# Side-chain substitutions in a minibinder against an HK97 gp10 family phage protein

Target, an HK97 gp10 family phage protein: MKNTYDDIDKLLKDMRSDIEDTLSKEVFEEVRDIEMEHVYRDVLSTYSPKIYDRRGTSGIDDPRNVIGYVKDMSLEVDNVTPFNDGYGTYNRGNDLADLINEGDGGASHLYYDFTGNFIQPRPFLDNTQEEIDKTDRVDRALEKGLKRRGHDIS

Starting minibinder, 94 residues: MKISFGSIVERARERGYLKFDGRYSVSAFLEVLAGNALSELDEEQLKRFIEKVRKNREKHLRKAREIAEKLGLDPDEAERAMDALIEFIINYKR

The site combines a strand edge, a hydrophobic helical surface and an acidic rim. The binder's N-terminal strand pairs with the backbone of target Met73 to Val77, and its first helix lies against target Val138 and Leu142, beside the rim residues Asp133, Asp139 and Glu143. Binder helix 2 covers target Met15, Ile19 and Ile153, while helices 3 and 4 gather around target Ile8.

All structures here are computed, and every binding outcome is a prediction drawn from them rather than a measurement. Each candidate is built on the best design so far, called the baseline, and compared with it.

## The target's N-terminal helix and its surroundings

For the binder carrying K19G/E40K/M82L, predicted association is favored over the starting design. Gly19 has no stable target contact, Lys40 grazes target Arg149 where glutamate grazed target Lys2, and Leu82 stays as peripheral as methionine. Elsewhere, binder Phe20 and Ile86 gain packing against target Ile153 and Ile8, respectively, while binder Leu85 loses its own. The benefit may therefore be indirect, and all three substitutions enter the baseline.

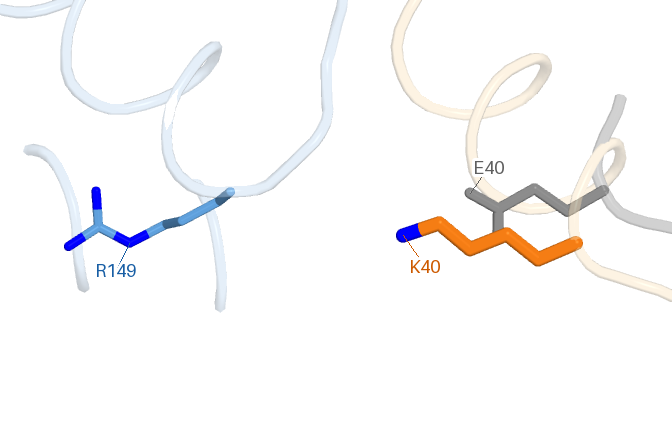
E40K beside target Arg149, with the old side chain gray, the new one orange and target residues blue. Each close-up shows one of several predicted models, with close polar atoms joined by dashes; only those that persist from model to model count as bonds in the text.

According to the structural model, L30A decreases binding. Leu30 rests against target Met15, which the shorter alanine scarcely reaches, and binder Ala34 also loses contact with that methionine. This hydrophobic patch appears to need a larger side chain to cover it, so Leu30 stays.

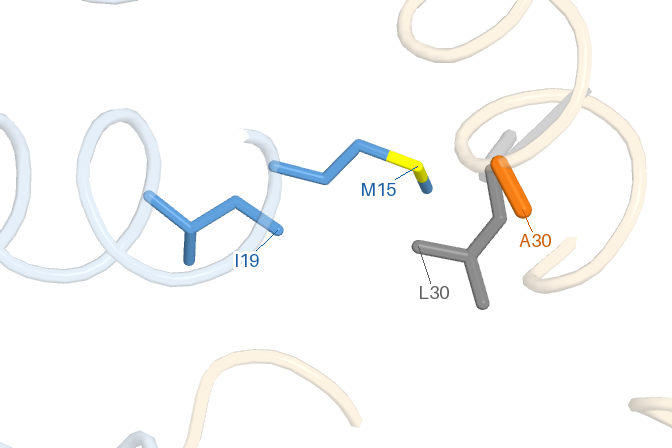
L30A with target Met15 and Ile19.

Candidate R15K/F49Y/I86V is predicted to be a severely compromised binder and is discarded. Lys15 loses arginine's hydrogen bond to the backbone of target Asp133. Tyr49 gains one to the backbone of target Asp7, but positions 49 and 86 both give up packing against target Ile8. Uncovering that isoleucine is a plausible cost, although no substitution is isolated.

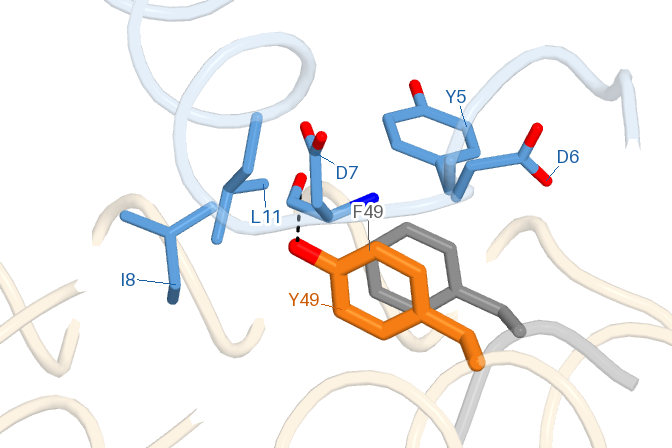
F49Y among target Tyr5, Asp6, Asp7, Ile8 and Leu11.

With R11K/A34E/F49Y, predicted association is strongly disfavored, and the baseline stands. The complex cannot be modeled reliably, so only the old contacts are known: Arg11 pairs with target Asp133, Ala34 meets target Met15, and Phe49 lies against target Asp7, Ile8 and Leu11. A carboxylate may be costly beside methionine, and F49Y now appears in two large losses.

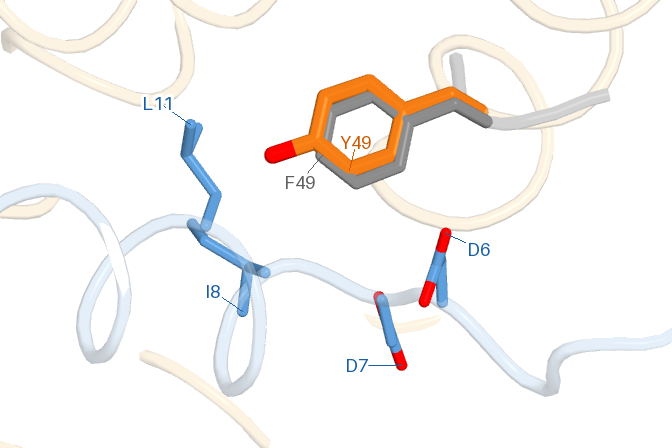
F49Y, laid onto the earlier design's pose, near target Asp6, Asp7, Ile8 and Leu11.

## The acidic rim and the interface edges

In the model, I8N/Y17R/N36S sharply decreases binding and is not kept. Arg17 trades tyrosine's hydrogen bond to the backbone of target Lys134 for a salt bridge with target Asp136, and Ser36 adds hydrogen bonds to target Gly150 and His151. Asn8, however, only skims target Val138, Asp139 and Leu142, where isoleucine fits closely. The new polar contacts seem unable to repay the lost hydrophobic packing.

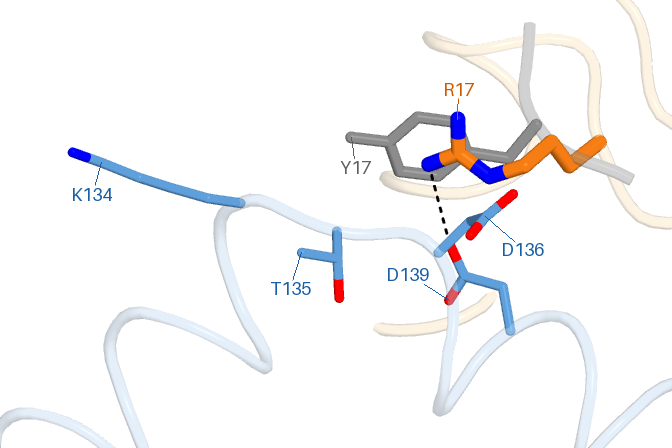
Y17R with target Lys134, Thr135, Asp136 and Asp139.

Candidate A12D/R15L/L18V behaves as a weaker binder in the prediction and is set aside. Asp12 puts a negative charge near target Asp139, where alanine is neutral, and probably repels it. Leu15 cannot supply arginine's hydrogen bond to target Asp133, and Val18 loses leucine's packing against target Asp139 and Glu143.

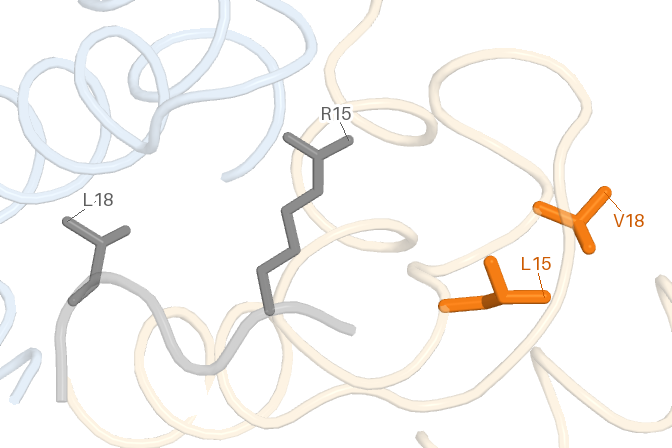
L18V and R15L, with the old binder laid onto the new pose.

For L18D/Q45N/I89V, computed association is favored over the baseline. The substituted residues explain little: Asp18 gives up leucine's rim contacts, Asn45 newly brushes target Asn3 and Thr4, and Val89 recedes from target Ile8 and Leu11. The gain may come through binder Arg15, which adds a hydrogen bond to the backbone of target Thr135 and a salt bridge with target Asp136. All three substitutions carry forward.

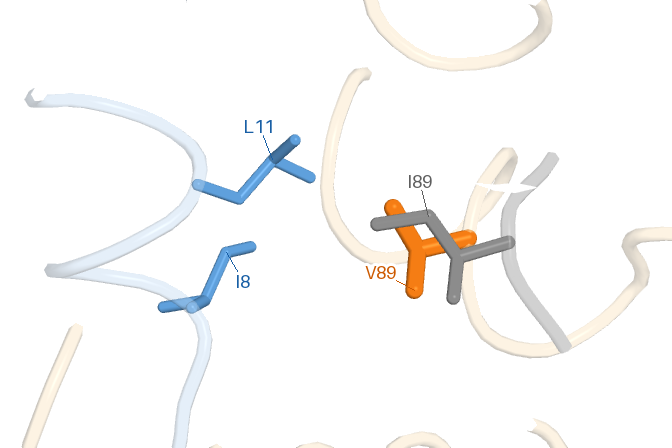
I89V beside target Ile8 and Leu11.

The model indicates that A12P/L38F/L41I decreases binding, leaving the baseline in place. Phe38 reaches target Leu11 better than leucine does, but Ile41 retains target Tyr5 while losing Asn3 and Thr4. Pro12 loses alanine's light contact with target Asp139 and, lacking a backbone amide hydrogen, may distort binder helix 1.

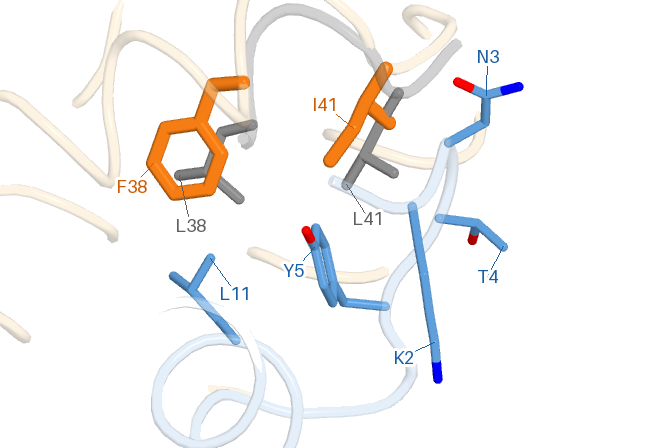
L41I and L38F with target Lys2, Asn3, Thr4, Tyr5 and Leu11.

Candidate R15K is predicted to bind about as well as the baseline and is not adopted. Lysine loses arginine's hydrogen bonds to the backbone of target Asp133 and Thr135, and its salt bridges with target Asp136 and Asp139. Binder Tyr17 may compensate by bonding to the backbone of target Lys134 and Thr135. This tolerance suggests that the R15K/F49Y/I86V loss owes more to its other substitutions, though the baselines differ.

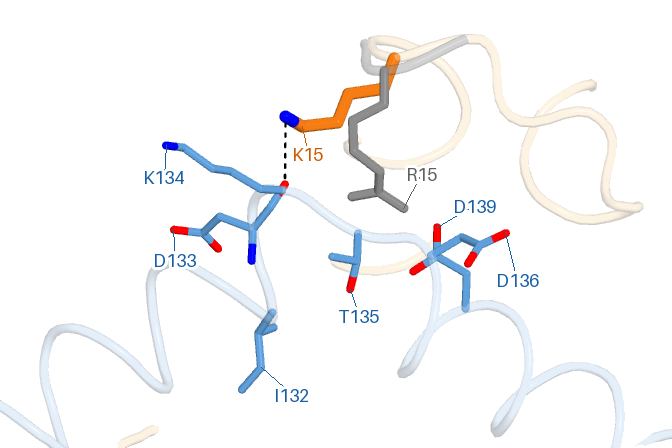
R15K beside target Ile132 to Asp136 and Asp139.

For the binder carrying I8V/N36D/L41R, modeled association is heavily disfavored, and the candidate is dropped. No dependable placement emerges. In the baseline, binder Ile8 contacts target Val138 and Asp139, Asn36 meets target His151, and Leu41 lies along target Asn3 to Tyr5. Shortening the first and charging the other two could disturb each patch.

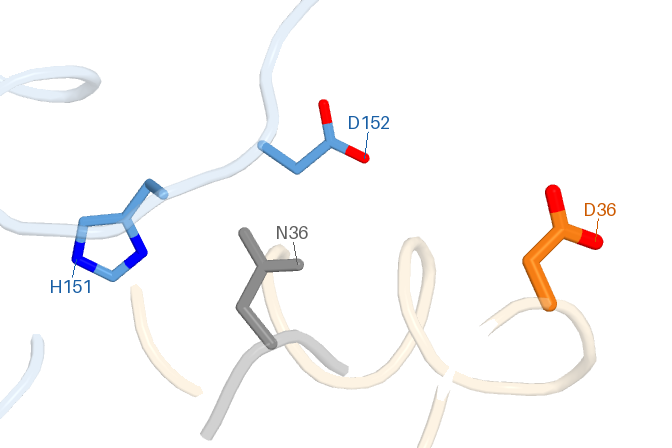
N36D, laid onto the earlier design's pose, near target His151 and Asp152.

According to the model, R11A increases binding, and it joins the baseline. Alanine removes a salt bridge with target Asp133 and makes no stable contact itself. Meanwhile, binder Ser4, Phe20 and Phe29 gain packing against target Ser74, Asp139 and Ile153, respectively. Surface salt bridges often yield little once desolvation and lost flexibility are paid for, and removing this one may let the binder settle better elsewhere.

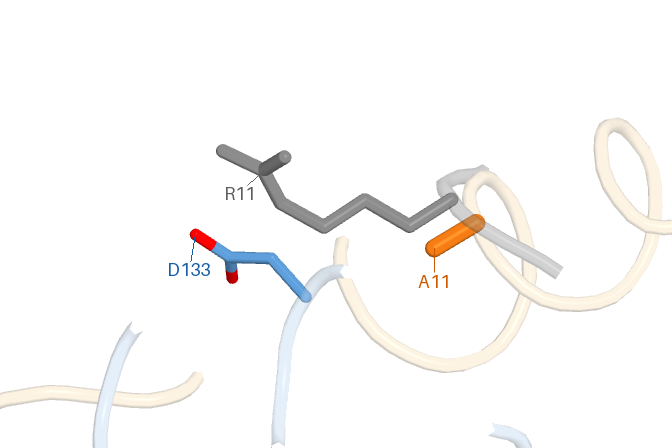
R11A beside target Asp133.

## The hydrophobic center and its borders

Candidate G19E/F29L/L30H is computed to be a compromised binder and is rejected. Replacing glycine with Glu19 brings a carboxylate close to target Asp136 and Glu143, while binder Tyr17 loses rim contacts. Leu29 keeps phenylalanine's contact with target Ile153 but not Leu146, and His30 still covers target Met15. Charge repulsion and reduced packing may both contribute.

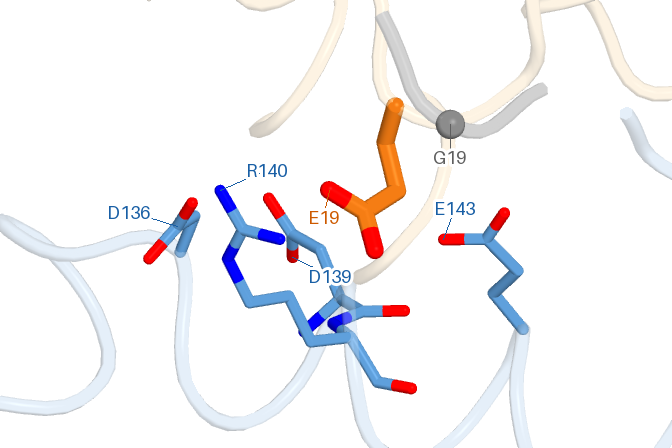
G19E among target Asp136, Asp139, Arg140 and Glu143.

With L82I, predicted association is on par with the baseline, which keeps Leu82. Both isomers only graze target Leu12, so a change in branching probably matters little here.

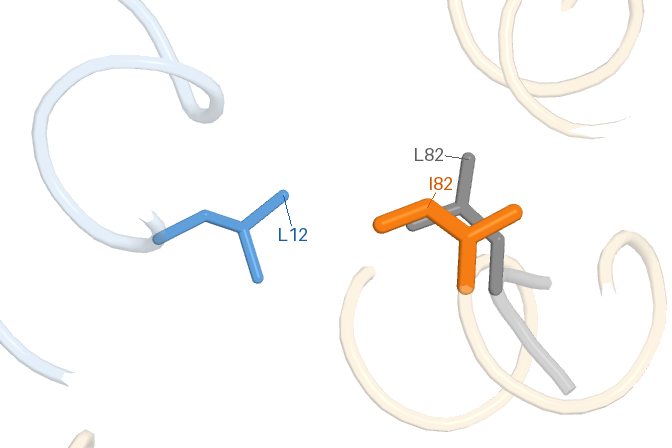
L82I beside target Leu12.

In the structural model, S4E/R15I/L82S greatly decreases binding and is not retained. The new complex is too uncertain to read. Baseline Ser4 lies against target Ser74, and Arg15 makes polar rim contacts that isoleucine cannot reproduce. Since Leu82 hardly meets the target, any harm from serine may involve the binder's own helix packing.

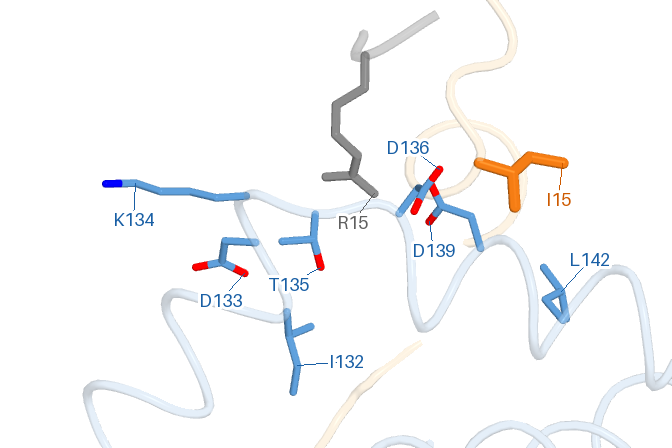
R15I, laid onto the earlier design's pose, near target Asp133, Thr135, Asp136 and Asp139.

Candidate F5M/F29K/L85N is predicted to be a far poorer binder and is discarded. It has no reliable bound arrangement. In the baseline, Phe5 sits among target Ile19, Met73 and Leu142, Phe29 covers target Leu146 and Ile153, and Leu85 meets target Leu12. Removing both rings and introducing polar groups probably undermines this nonpolar surface.

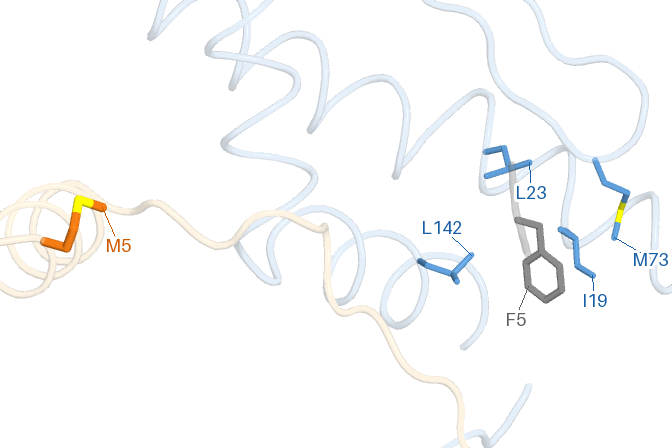
F5M, laid onto the earlier design's pose, among target Ile19, Leu23, Met73 and Leu142.

## The whole interface

The best design carries R11A/L18D/K19G/E40K/Q45N/M82L/I89V. It is predicted to bind far better than the start, with a confidently modeled interface.

Its sequence: MKISFGSIVEAARERGYDGFDGRYSVSAFLEVLAGNALSKLDEENLKRFIEKVRKNREKHLRKAREIAEKLGLDPDEAERALDALIEFVINYKR

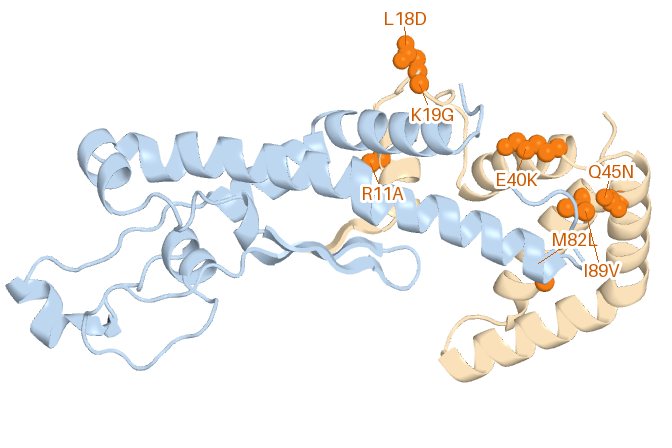
The final complex, with the target pale blue, the binder pale orange and side chains that differ from the start as orange spheres.

The predictions favor a binder that keeps its strand pairing and covers the target's hydrophobic surface. Binder Phe5 and Ile8 supply nonpolar bulk around target Leu142, Phe20 and Phe29 at target Ile153, Leu30 and Leu33 at target Met15, and Phe49 and Ile86 at target Ile8. Of these, only Leu30 is tested alone. At the acidic rim, alanine is preferred to arginine at binder position 11, position 15 accepts arginine or lysine, and Tyr17 offers both packing and a hydrogen bond.

The predictions disfavor smaller or more polar side chains at the hydrophobic contacts, acids facing the rim from binder positions 12 and 19, and proline in helix 1, although most of these cautions rest on combined substitutions. They give no support to trading nonpolar packing for extra salt bridges or hydrogen bonds.